User: The target is the head decoration protein from Phycisphaerae bacterium.

Target sequence: MASYTFTSGSVLQSGATQGALAGEAINAGEFVYLDPSDGKARKAECDATVDKAKVAGIAVNSAVAGQPISYVASGEVTVNAAFLSVGLLLVLSPTAGKCMDVGDLVNTQYVTVIGWSTAADKLKVNLAHSGIQRNPAP

Starting minibinder sequence: DEEFFEEILEELEDIESLQELAKVFKKKFKEFNKRIKKNSDPKELIKFLEKMQEKFIPKLFELAEYEYNQ

This is the structural model for those sequences.
Amino acid sequence: MASYTFTSGSVLQSGATQGALAGEAINAGEFVYLDPSDGKARKAECDATVDKAKVAGIAVNSAVAGQPISYVASGEVTVNAAFLSVGLLLVLSPTAGKCMDVGDLVNTQYVTVIGWSTAADKLKVNLAHSGIQRNPAP
Amino acid sequence: DEEFFEEILEELEDIESLQELAKVFKKKFKEFNKRIKKNSDPKELIKFLEKMQEKFIPKLFELAEYEYNQ
């Protein structure tokens, strides 16, 4: 299974952003969570902890640790041209900061819905957080 | 609009995998695009699509839980 890697130079926002300090290096186009220990943004993934699966949004700029990062939690984001199939229901992947087709989820992974692809270069962010039974997040 | 959502739930009733769910979503999204009227309000279209996603969520979680326990 291959996750979708969005090219940082191709990421364009079309909605309101939110901000945090980056807790690690993050590229534009990567999905982030807010770490409860320090409130910093880090790359989200579905196969570690439930906290890392609580996607806050998709980064629209690149940052190194300590620098500000902006992310989109809702609305449409332009991504790589001619990259997505249209109508993909997308979820958080086990690869840090990436999403994948819902059909690629496997056992033990947390289920976090990202949204869907509205066009080959468009992602509609519509987050839905859940945990698989073993430790569902509130 | 109610009929479209009922069709979604009916198509989801018989599926047994997340791969099948992914195919149904893609199919219904294409059907939605064909139904868009030329004068549709963009805000109403966004709400419709969000509601469409909501219809998939219960089945998605059911299938993920089933595959996890198998």

All structures and outcomes here are predictions from modeled target-binder complexes, not measurements.

What does the binder replacement K26R do?

Advisor: K26R is predicted to be tolerated. In the binder's second helix, K26 only grazes target S85, V86 and G87. The longer arginine rests against target L88 and forms a salt bridge with D101, yet these contacts bring no clear benefit. The parent sequence, meaning the best design so far, stays unchanged.

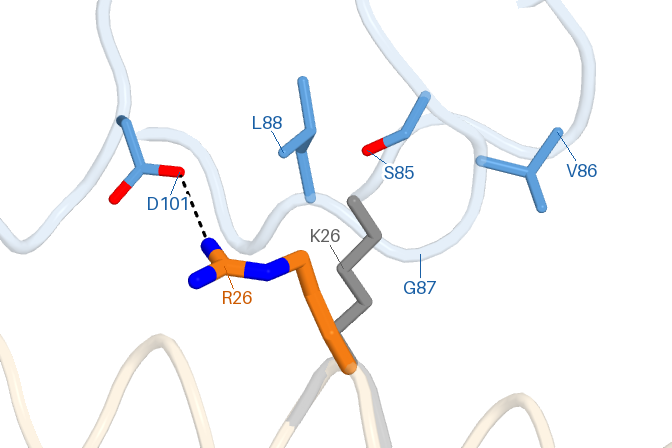
K26R near target S85, V86, G87, L88 and D101, with the old side chain gray, the new one orange and target residues blue. In every panel, a dashed line is a polar contact in that particular model; the text follows the consensus of the predictions, so the two can differ.

User: What about F29L/F61S?

Advisor: This mutant is predicted to be severely damaging. In the parent sequence, F29 covers target V86, G87, W116 and T118, while F61, in the third helix, meets target V111 and S130. The mutant cannot be placed reliably on the target. Losing both rings plausibly removes too much hydrophobic packing, though neither replacement can be blamed alone.

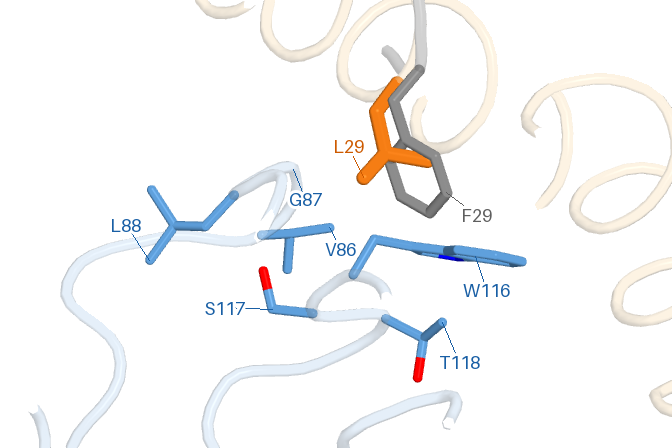
F29L beside target V86, G87, W116 and T118.

User: How does L60K/Y68G fare?

Advisor: It is predicted to be damaging. Along the third helix, L60 normally lies against target V102 and Y68 against target N107. The mutant's binding arrangement is uncertain, but a charge beside valine may be costly, and glycine both removes a side chain and tends to loosen helices.

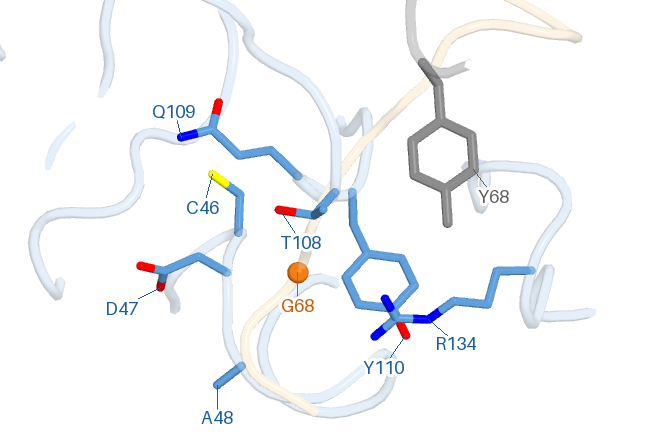
Y68G overlaid on the parent's pose, near target T108, Q109, Y110 and R134.

User: And L18I/E67H?

Advisor: The pair is predicted to be tolerated, leaving the parent sequence in place. In the second helix, I18 trades leucine's contact with target L105 for V102 and R134. Near the binder's C-terminus, E67 skims target N107, whereas H67 leans on N135. Binder L60 also reaches target V111, but the rearrangement yields no net advantage.

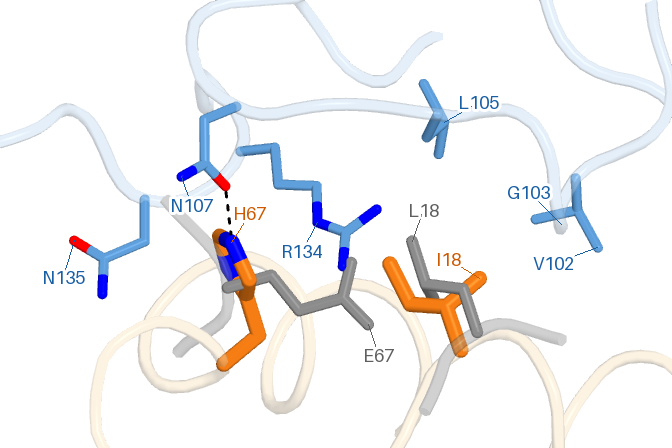
L18I/E67H among target V102, L105, N107, R134 and N135.

User: What happens with E67Y/Y68Q?

Advisor: These replacements are predicted to be tolerated, and are not kept. Both positions shift from target N107 toward N135, which Q68 packs against and Y67 merely brushes. Binder L60 again gains target V111. The end of the third helix seems able to change partners at little cost.

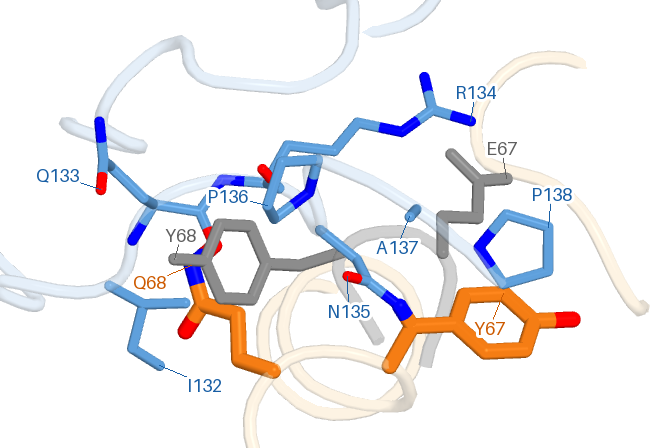
E67Y/Y68Q near target Q133, R134, N135 and P136, with the parent overlaid on the mutant's pose.

User: What does combining L18I/K26R give?

Advisor: The combination is predicted to be tolerated, with no edge over the parent sequence. I18 keeps target L105 this time and adds V102 and R134, while R26 turns a faint contact with target S85 into a hydrogen bond. Binder L60 gains target V111, but binder F29 loses target W116. Arginine's different partners in different mutants suggest that it has no strongly preferred site.

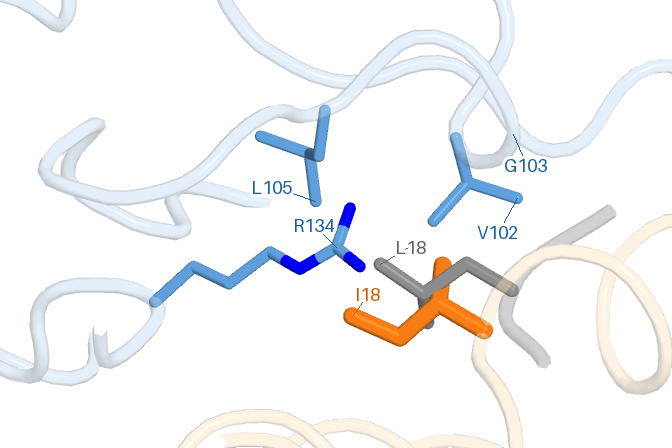
L18I with target V102, G103, L105 and R134.

User: How about F25K/K26I?

Advisor: F25K/K26I is predicted to be damaging. From the second helix, F25 normally sits on a largely nonpolar patch of target G87, L88, L89 and W116, with K26 at its fringe. No dependable complex emerges for the mutant. Lysine probably suits that patch poorly, although isoleucine at position 26 may contribute.

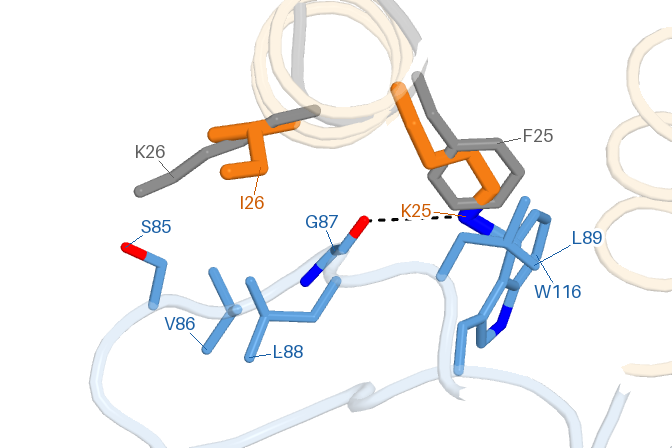
F25K/K26I beside target S85 through L89 and W116.

User: What is the effect of E50Q/F61Q?

Advisor: The effect is predicted to be severely damaging. Glutamine removes the charge behind the salt bridge from third-helix E50 to target K124, and also replaces the F61 ring that meets target V111 and S130. Either loss, or both, could matter, and the mutant's placement is too uncertain to show new contacts.

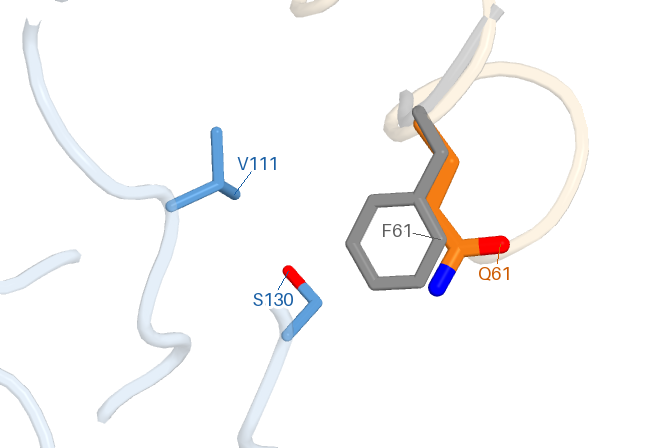
F61Q overlaid on the parent's pose, beside target V111 and S130.

User: And L21F/K26F?

Advisor: This pair is predicted to be highly damaging. Both second-helix residues make only light contact in the parent sequence, L21 with target L89 and V102, and K26 with target S85 through G87. The mutant has no reliable docked arrangement. Bulky rings might crowd the interface or disturb the binder's own packing.

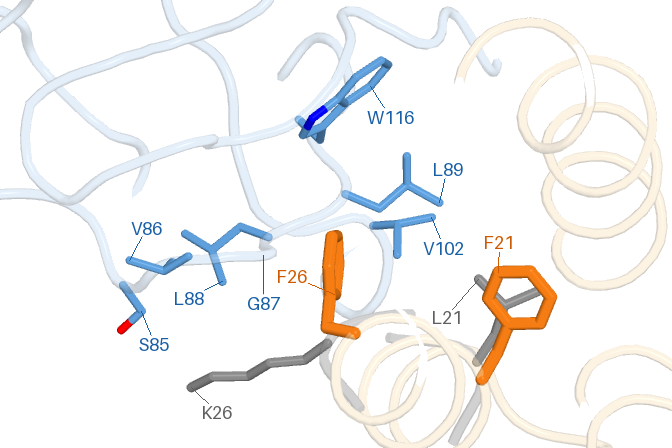
L21F/K26F overlaid on the parent's pose, near target S85 through L89, V102 and W116.

User: What does F61Q/E65A do?

Advisor: It is predicted to be tolerated, though not carried forward. Position 61 moves from target V111 and S130 to I132. A65 brushes target N135, where E65 has no steady partner, and binder L60 gains target V111. The ring at 61 is therefore dispensable in this setting, so the damage from E50Q/F61Q may reflect E50Q or that particular combination.

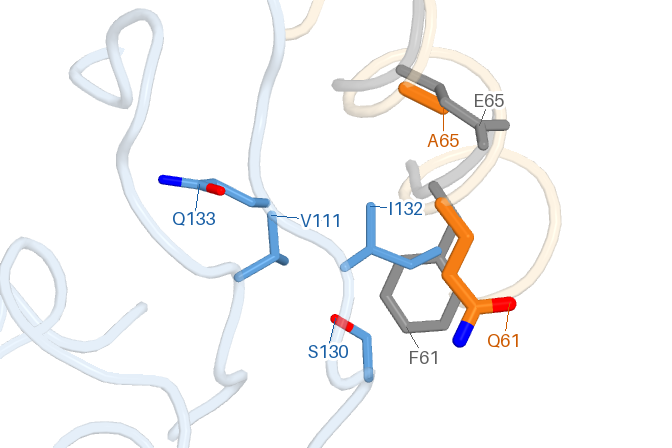
F61Q/E65A with target V111, S130, I132 and Q133.

User: How does A22G/A64F compare?

Advisor: This mutant is predicted to be tolerated, roughly level with the parent sequence, which stays. In the third helix, A64 scarcely reaches target V111, whereas F64 spreads over L105, V111 and R134. Binder L60 also gains V111. In the second helix, A22 skims target D101, V102 and G103, and G22 skims only V102. Glycine's flexibility might offset the added packing.

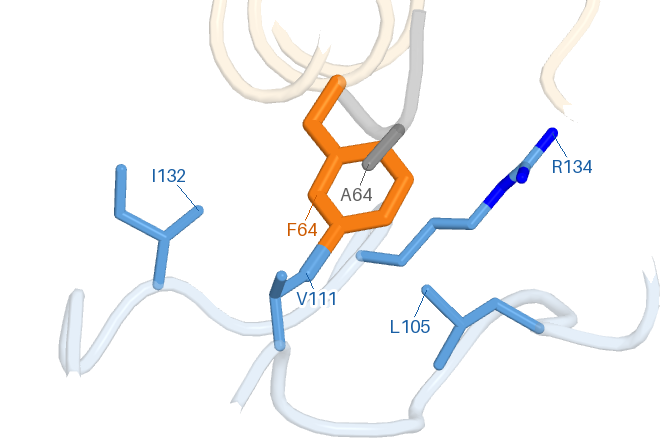
A64F among target L105, V111, I132 and R134.

User: What about A64K/E67M?

Advisor: These replacements are predicted to be severely damaging. A64 and E67 only graze target V111 and N107, respectively, so there is little direct contact to lose. The mutant's position is unresolved, but since a large ring can fit at 64, lysine's charge beside V111 is a likelier problem than its size. A role for E67M remains possible.

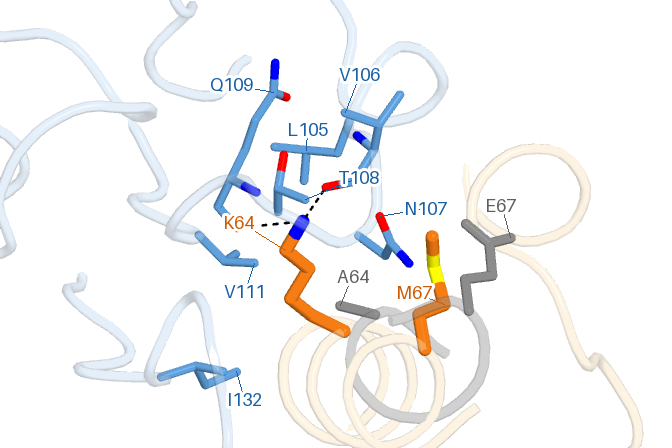
A64K/E67M near target L105, N107, V111 and I132.

User: And A64V/Y68N?

Advisor: A64V/Y68N is predicted to be advantageous and becomes the parent sequence. V64 settles against target V111 and R134, making fuller contact than alanine. N68 exchanges tyrosine's packing on target N107 for hydrogen bonds to the backbone of Q133 and N135. A compact hydrophobic group and a short amide appear to suit these loops, though their contributions cannot be separated.

Elsewhere, binder L60 gains target V111 and binder F61 gains target A128. The mutant comes out ahead despite losing F29's packing on target W116, E50's salt bridge to target K124 and Q53's hydrogen bond to the target N126 backbone.

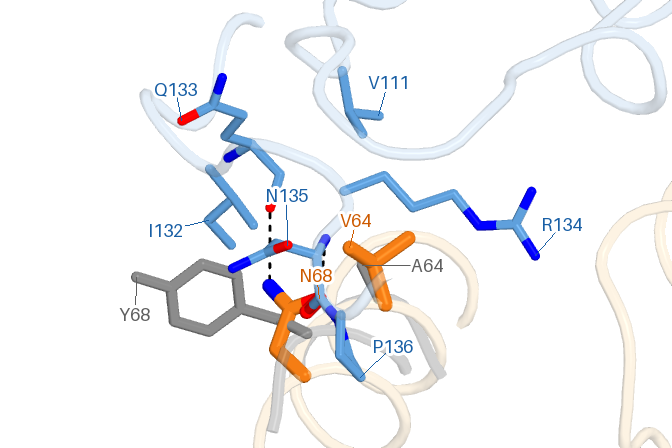
A64V/Y68N near target V111, Q133, R134 and N135, with the earlier binder overlaid on the mutant's pose.

User: What does L49N do on that background?

Advisor: On its own, L49N is predicted to be advantageous, and it joins the parent sequence. This third-helix position lies against target W116 and K124 both before and after, so its own contacts do not explain the gain. Binder F29 regains target W116 and binder K30 meets target V86, hinting that the smaller, polar residue lets the second helix settle differently.

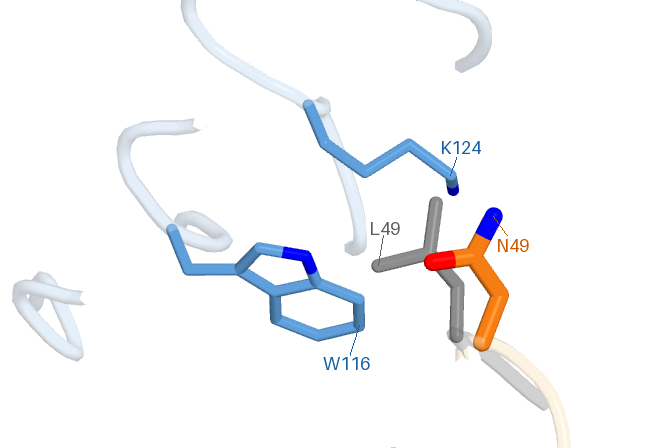
L49N beside target W116 and K124.

User: How does F29T/Q53E fare?

Advisor: The pair is predicted to be advantageous, and both replacements are carried forward. T29 keeps only target G87 from the ring's former contacts with V86, G87, W116 and T118. In the third helix, E53 packs against target N126, where Q53 only skims W116 and N126.

Binder K26 swaps packing on target G87 for a backbone-to-backbone hydrogen bond, and binder N49 gains a hydrogen bond to target W116. Binder K30 and V64 lose target V86 and R134, respectively. The smaller residue at 29 may make room for the new hydrogen bonds, but its effect is not isolated from Q53E.

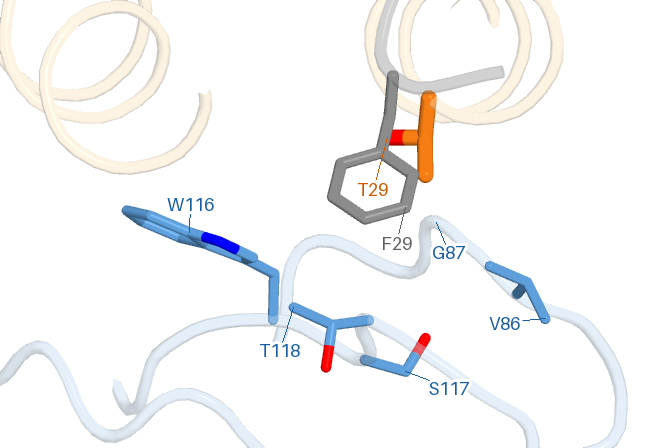
F29T with target V86, G87, W116 and T118.

User: What about Q19K?

Advisor: Q19K is predicted to be tolerated, and the parent sequence keeps glutamine. Both residues hydrogen-bond from the second helix to the backbone of target G103, and lysine adds some packing there. Either hydrogen-bond donor seems adequate.

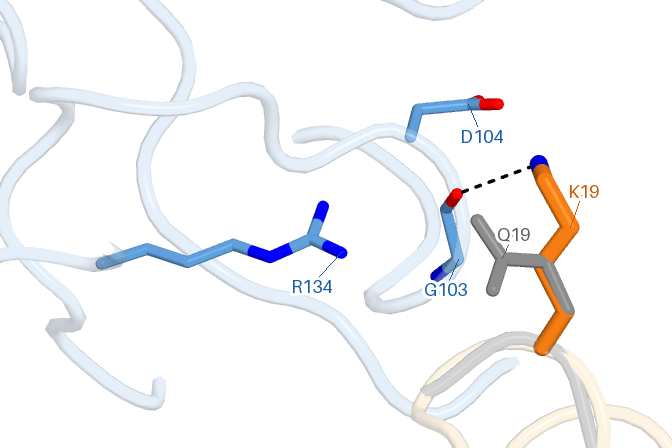
Q19K near target G103, D104 and R134.

User: And L21F/E67Q?

Advisor: This mutant is predicted to be severely damaging. F21 contacts target L89 just as leucine does. E67, however, forms a salt bridge with target R134 in the current parent sequence, while Q67 only brushes R134 and N135. Binder K26 also loses its backbone hydrogen bond to target G87, and binder L60 loses target V111. Both mutants containing L21F fare badly, which casts suspicion on the ring, though the lost charge may also matter.

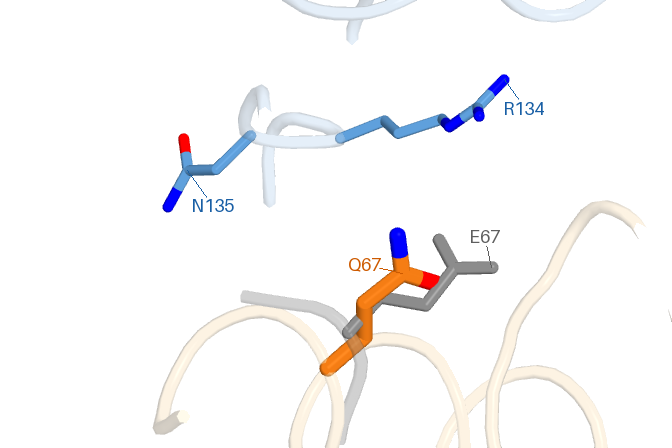
E67Q beside target R134 and N135.

User: Which design is best overall?

Advisor: The best carries F29T/L49N/Q53E/A64V/Y68N, a combination predicted to be strongly advantageous over the start, with a confidently modeled interface.

Final sequence: DEEFFEEILEELEDIESLQELAKVFKKKTKEFNKRIKKNSDPKELIKFNEKMEEKFIPKLFELVEYENNQ

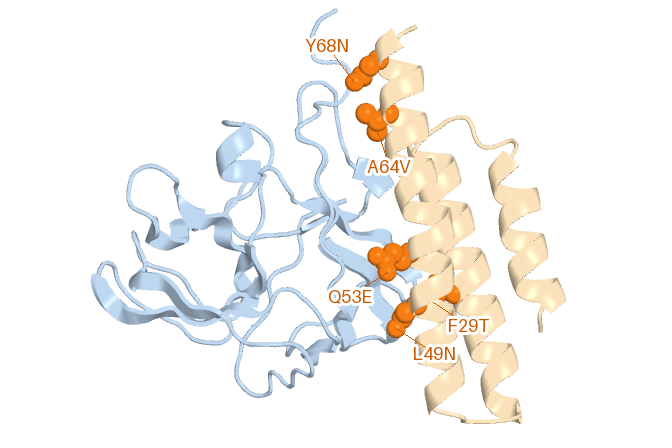
The whole final complex, with the target pale blue, the binder pale orange and side chains that differ from the start as orange spheres.

User: What does this target want from a binder?

Advisor: The predictions favor a hydrophobic face across the second and third helices. Aromatic F25 covers target G87, L88, L89 and W116, supported by binder L21 and M52, while binder L18 meets target L105 and R134. Nonpolar I57, L60, F61 and V64 line the target's V102, V111 and V113.

Around that face, they favor well-placed polar groups. Binder Q19 and N68 hydrogen-bond to the target backbone, as does the main chain of binder K26. A short amide at 49 suits target W116, and an acid at 67 pairs with target R134. Small T29 at target G87 is favored together with E53 at target N126.

They caution against lysine at binder positions 25, 60 and 64, phenylalanine at 21, and the pairs F29L/F61S and E50Q/F61Q, although all of these warnings come from double mutants. Extra contacts alone, as with K26R, need not improve predicted binding.